Antibody Fv variants against a bacterial sigma-70 region 2 domain

The starting design was an antibody Fv modelled against the helices of a bacterial RNA polymerase sigma-70 region 2 domain-containing protein. It sat on them through all three heavy chain (HC) CDR loops and CDR-L3 of the light chain (LC). All structures and binding changes described here were computational predictions, not laboratory measurements.

Target: MDEALRKRWLMAEQDQRISEAIEREQGWLRNFIQRRVADQGDAEDILQDVFYELVEAYRMMKPAEQVTAWLFRVTRNRIIECYRGYFGAAI

Starting design: VH: QITLKESGPTLVKPTQTLTLTCTFSGFSRSTSAMRVSWIRQPPGKALEWLASIRLFVSEYNNPSLKSRLTVTKDTSKNQVVLTMTNMDPVDTATYYCARDQFIGSGYVILDVWGQGTLVTVSS VL: DIQMTQSPSSLSTSVGDRVTITCRASQGISKGLAWYQQKPGKAPKLLIYAASSLQSGVASRFSGSGSGTDFTFTISSLQPEDVATYFCQQGWLLRITFGQGTKLEIK

Numbering is sequential along each chain, and residues without an HC or LC label belong to the target. At the start, HC F102 lay against I22, F51 and Y52, and HC R35 formed a salt bridge with D45. CDR-H2 reached D49, Y52, E56 and R78, while CDR-L3 covered D15, I18, S19, Y52 and V55. Each variant was made from the best design so far, the current lead, and compared with it.

1. HC G106D left predicted affinity about the same. The glycine in CDR-H3 had only grazed I22, whereas the aspartate rested against it and hydrogen-bonded to S19. Neighbouring HC S105 lost its backbone bond to S19 and its contact with E23, so gains and losses may have cancelled. The starting design remained the current lead.

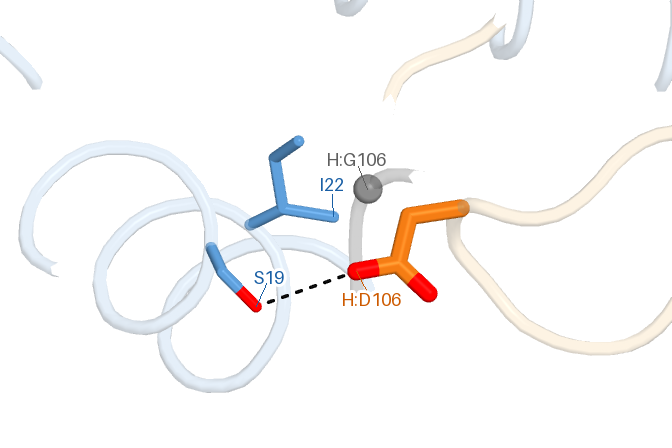
HC G106D beside target S19 and I22, with the old side chain gray, the new one orange and target residues blue. Throughout, dashed lines are the polar contacts of just the one model drawn; the text follows the consensus of the predictions, so the two can differ.

2. HC L55R/S105K made predicted binding stronger and became the current lead. In CDR-H2, the arginine kept the leucine's contact with D49 and added a salt bridge to it. In CDR-H3, the lysine gave up the serine's side-chain hydrogen bond to S19, kept the backbone one and paired with E23. Both put positive charge beside a target carboxylate, a likely source of the gain, though neither was tested alone.

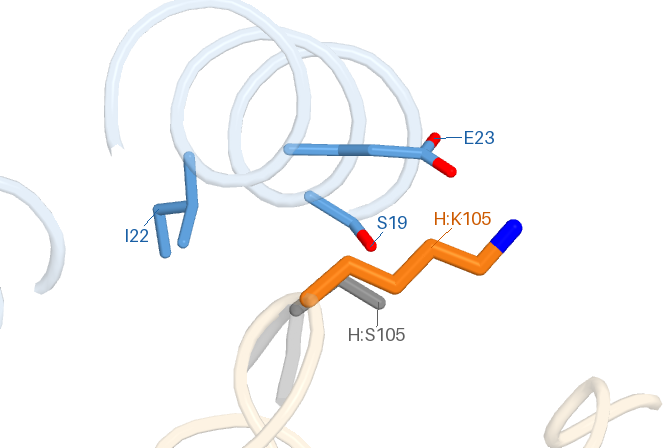
HC S105K with target S19, I22 and E23.

3. HC F102A with LC W92G was expected to hurt binding and was dropped. The phenylalanine had touched I22, F51, Y52 and V55, and the tryptophan had rested on S19. The variant could not be placed reliably, so its contacts were unknown. Removing both aromatic side chains probably cost much of the close fit.

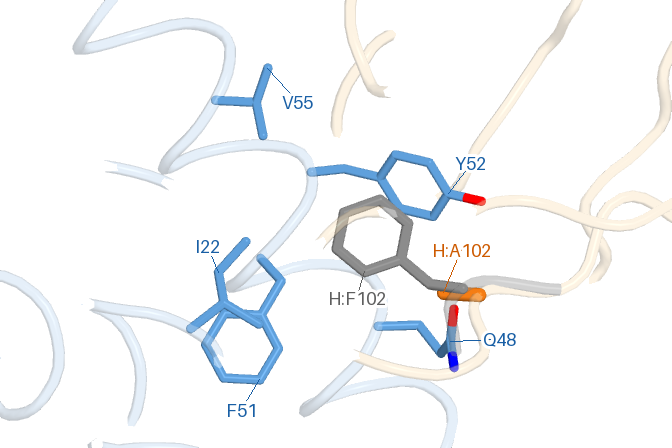
HC F102A, overlaid on the earlier design's pose, with target I22, Q48, F51, Y52 and V55.

4. With HC M34G/V108I, predicted affinity was higher, and this became the current lead. The longer isoleucine settled against Y52, which the valine had hardly reached. HC position 34 had no lasting target contact before or after. Elsewhere, HC R54 gained a hydrogen bond to Q48 and a salt bridge to D49, while HC R55 shifted from D49 toward D42, and HC S30 lost its bond to D42. Either the closer fit at Y52 or the rearranged polar contacts could have contributed.

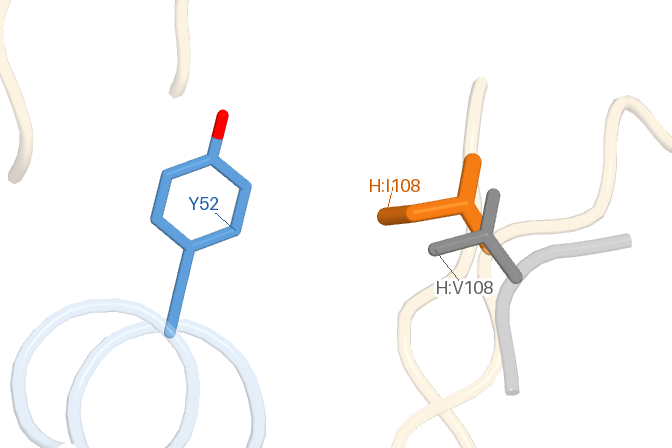
HC V108I next to target Y52.

5. HC F102L with LC W92Y made little difference to predicted binding, and the current lead stayed. The leucine held F51 and Y52 but lost I22 and V55, and the tyrosine kept S19 but lost D15. HC R54 also lost its bonds to Q48 and D49, while LC L94 gained contact with E56. The contacts did not explain why these losses were tolerated.

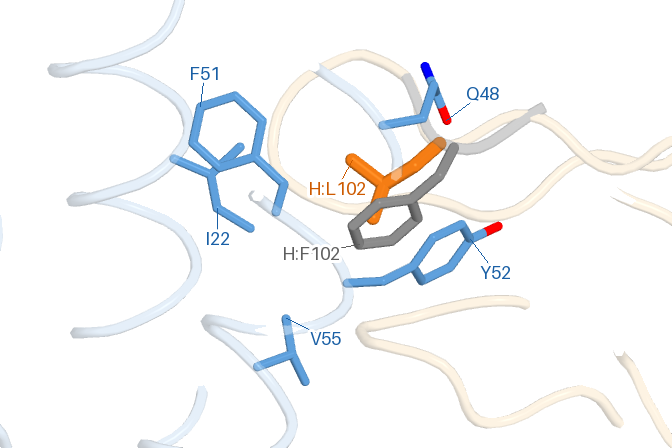
HC F102L among target I22, Q48, F51, Y52 and V55.

6. HC D100N with LC W92Y lowered predicted affinity and was set aside. The tyrosine touched D15 and S19, as the tryptophan had. The asparagine hydrogen-bonded to Y52, where the aspartate had only brushed Q48, but CDR-H2 lost hydrogen bonds to Q48 and D49. The aspartate may have helped organise the binder's loops, although its role was not isolated.

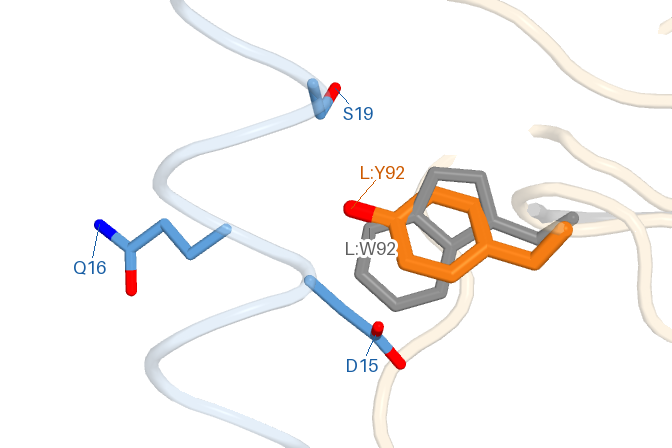
LC W92Y with target D15, Q16 and S19.

7. Predicted binding was weaker for HC A33G/F102L, which was not kept. The leucine lost the phenylalanine's reach to V55, and HC position 33 made no stable target contact in either form. The binder shifted, and HC R55 lost its salt bridge to D42 and came near the like-charged R78. A smaller hydrophobic side chain, a looser CDR-H1 or both may have been responsible.

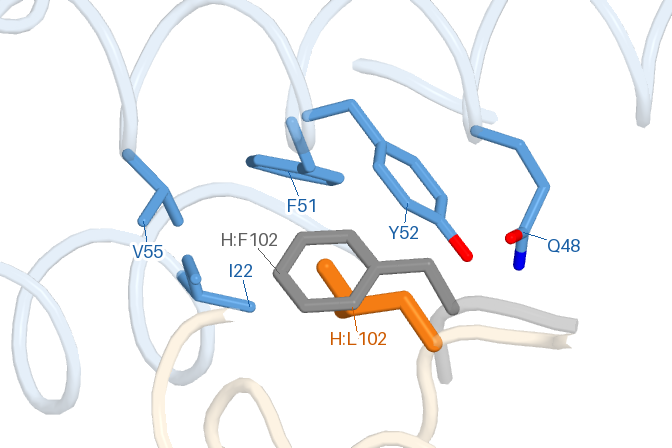
HC F102L with target I22, Q48, F51, Y52 and V55.

8. HC R55L/K105G gave lower predicted affinity and was discarded. The leucine touched D49 but could not replace the arginine's salt bridges to D42 and D45. The glycine made backbone hydrogen bonds to S19 and E23, but the lysine's salt bridge was gone, and the pose moved. Together with variant 2, this suggested that positive charge mattered at one or both positions.

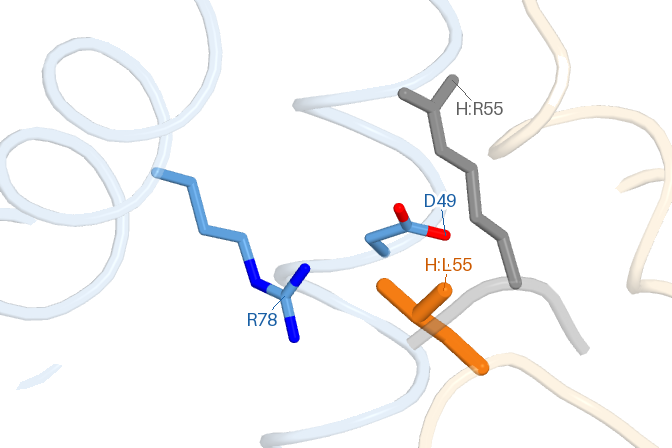
HC R55L near target D49 and R78, with the old binder overlaid on the new pose.

9. HC G106F with LC L93K made predicted binding much weaker, leaving the current lead in place. The phenylalanine reached I18, S19, I22 and V55, far more than the glycine had, but CDR-H3 lost backbone hydrogen bonds to Q26 and S19. The lysine paired with D15 while giving up the leucine's contact with V55 and backbone bond to R59. The ring may have displaced its loop, and the charge may have suited this partly hydrophobic site poorly.

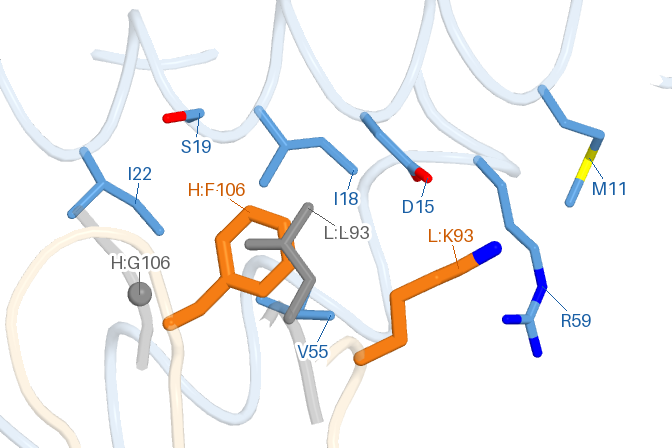
LC L93K and HC G106F with target M11, D15, I18, S19, I22, V55 and R59.

10. HC R54S with LC L93Y was expected to hurt greatly and was rejected. The arginine had linked Q48, D49 and Y52, whereas the short serine made only a hydrogen bond to D49. The tyrosine lay against D15 and R59 but lost the leucine's V55 contact and backbone bond to R59, and the binder moved. Lost charge and added bulk were both plausible causes.

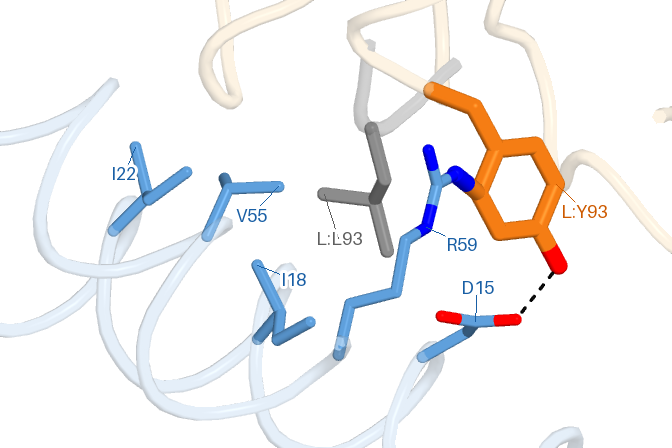
LC L93Y with target D15, I18, I22, V55 and R59.

11. For HC D100N with LC L93F, predicted affinity was far lower, and neither mutation was kept. The asparagine had no persistent target contact. The phenylalanine touched D15, I18, V55 and R59 but lacked the leucine's backbone bond to R59. CDR-H3 lost hydrogen bonds to Q48 and Q26, and LC R95 lost its salt bridge to D15. The wider hydrophobic contact apparently did not make up for these polar losses.

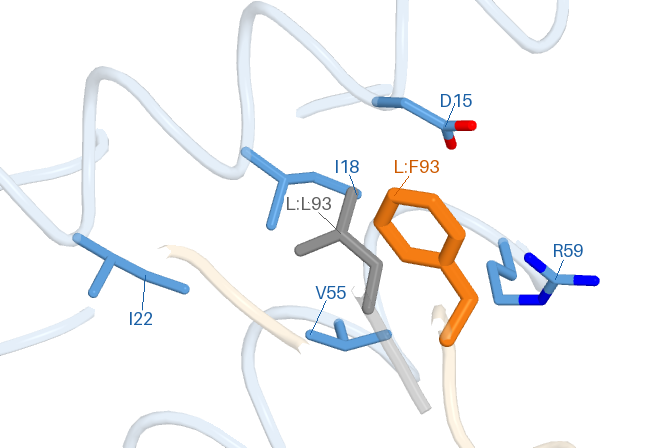
LC L93F with target D15, I18, I22, V55 and R59.

12. HC R54I/K105Y weakened predicted binding sharply and was dropped. The isoleucine scarcely reached D49 and Y52, and the tyrosine lay against E23 without the lysine's salt bridge. HC R35 and HC R55 also lost their salt bridges to D45. Removing two positive charges probably undermined the match to this acidic surface.

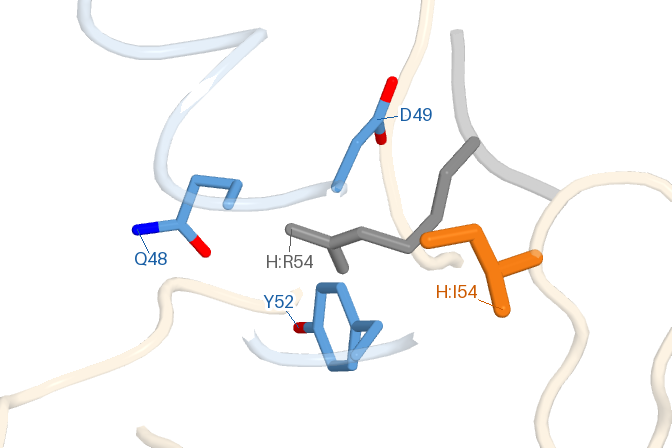
HC R54I with target Q48, D49 and Y52.

13. HC F102L/K105T was expected to hurt, so the current lead stood. The leucine stayed on F51 and Y52 but missed I22 and V55. The threonine preserved the backbone bond to S19 and contact with E23, but had no charge to pair with it. Reduced hydrophobic coverage and the missing salt bridge could each have contributed.

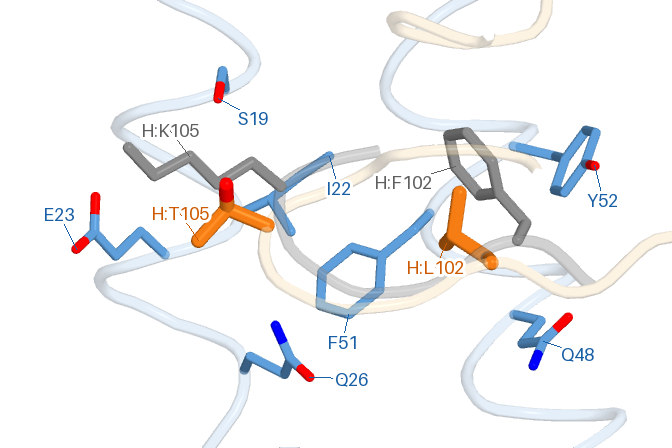
HC F102L/K105T with target S19, I22, E23, Q26, Q48, F51 and Y52.

14. HC S32N with LC W92Y raised predicted affinity and became the current lead. The tyrosine covered D15 and S19 just as the tryptophan had, and neither residue at HC position 32 engaged the target consistently. The contacts did not explain the gain. LC W92Y had also appeared in variants 5 and 6 with other partners and other outcomes, so it could not be credited alone.

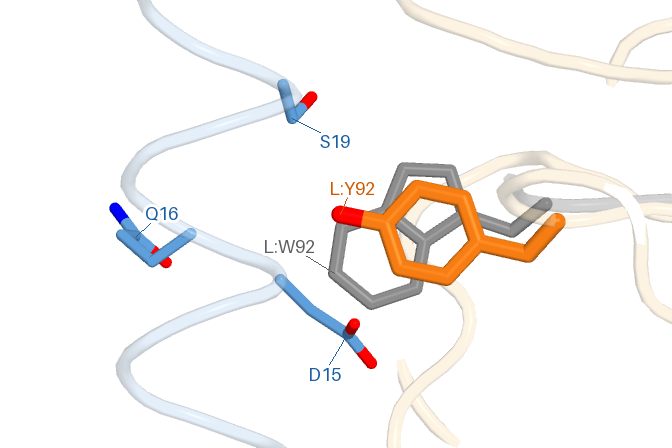
LC W92Y beside target D15, Q16 and S19.

15. HC Y60R was expected to help and was carried forward as the current lead. The tyrosine in CDR-H2 had only skimmed Y52 and E56, while the arginine hydrogen-bonded to Y52. The gain came despite HC R29 losing its salt bridge to D39. A long, flexible hydrogen-bond donor probably suited this position, and its charge may have complemented the acidic surroundings.

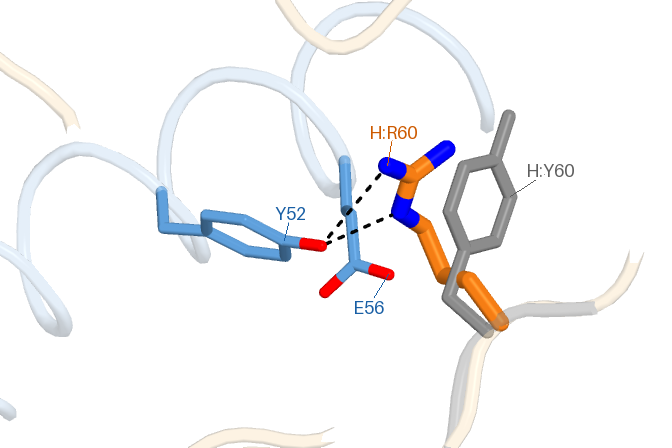
HC Y60R with target Y52 and E56.

16. HC F102Q with LC L94I gave much lower predicted affinity and was not adopted. The isoleucine touched Y52 and V55 as the leucine had. The glutamine retained the backbone bond to Q48 but none of the ring's contacts with I22, F51, Y52 and V55. HC R60 traded its bond to Y52 for a salt bridge with E56. Placing a polar side chain at the hydrophobic patch seemed the likelier cause, though the mutations were not separated.

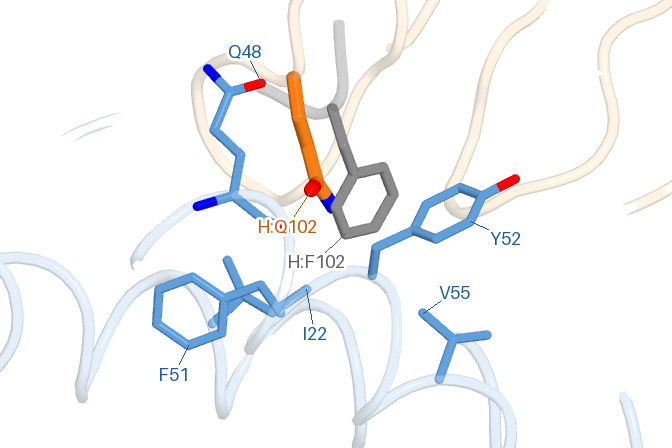
HC F102Q among target I22, Q48, F51, Y52 and V55.

The best design was variant 15, carrying HC S32N/M34G/L55R/Y60R/S105K/V108I and LC W92Y. Its predicted binding was much stronger than that of the starting design, and its interface was modelled with confidence.

Final design: VH: QITLKESGPTLVKPTQTLTLTCTFSGFSRSTNAGRVSWIRQPPGKALEWLASIRRFVSERNNPSLKSRLTVTKDTSKNQVVLTMTNMDPVDTATYYCARDQFIGKGYIILDVWGQGTLVTVSS VL: DIQMTQSPSSLSTSVGDRVTITCRASQGISKGLAWYQQKPGKAPKLLIYAASSLQSGVASRFSGSGSGTDFTFTISSLQPEDVATYFCQQGYLLRITFGQGTKLEIK

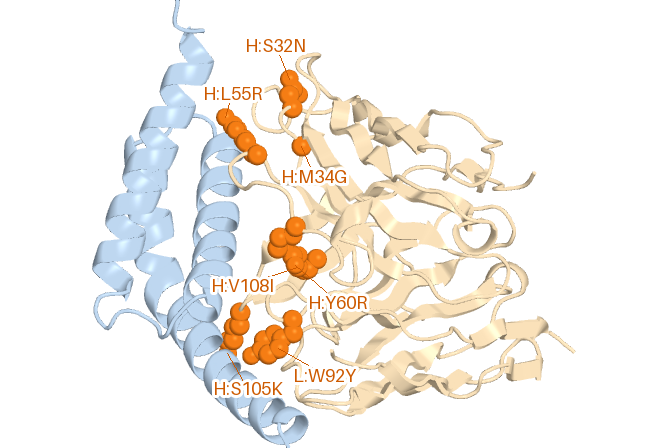
The whole final complex, with the target pale blue, the binder pale orange and side chains that differ from the start shown as orange spheres.

Overall, the predictions favored a hydrophobic centre flanked by positive charge. At the centre, they preferred phenylalanine at HC 102, spanning I22, F51, Y52 and V55, with aliphatic side chains at HC 108, LC 93 and LC 94. Around it, they favored long basic side chains: arginines at HC 35, HC 54 and HC 55 facing the acidic run of D42, D45 and D49, lysine at HC 105 facing E23, and arginine at HC 60 bonding to Y52.

The predictions disfavored variants that removed the charges at HC 54, HC 55 or HC 105, put a tiny or polar residue at HC 102, neutralised HC D100, or placed an aromatic residue or lysine at LC 93. Variants with leucine at HC 102 at best broke even. Most of these preferences came from paired mutations and were therefore tentative for any one position. Extra contacts, such as those from larger residues at HC 106, brought no predicted benefit when CDR-H3 lost backbone hydrogen bonds to the target.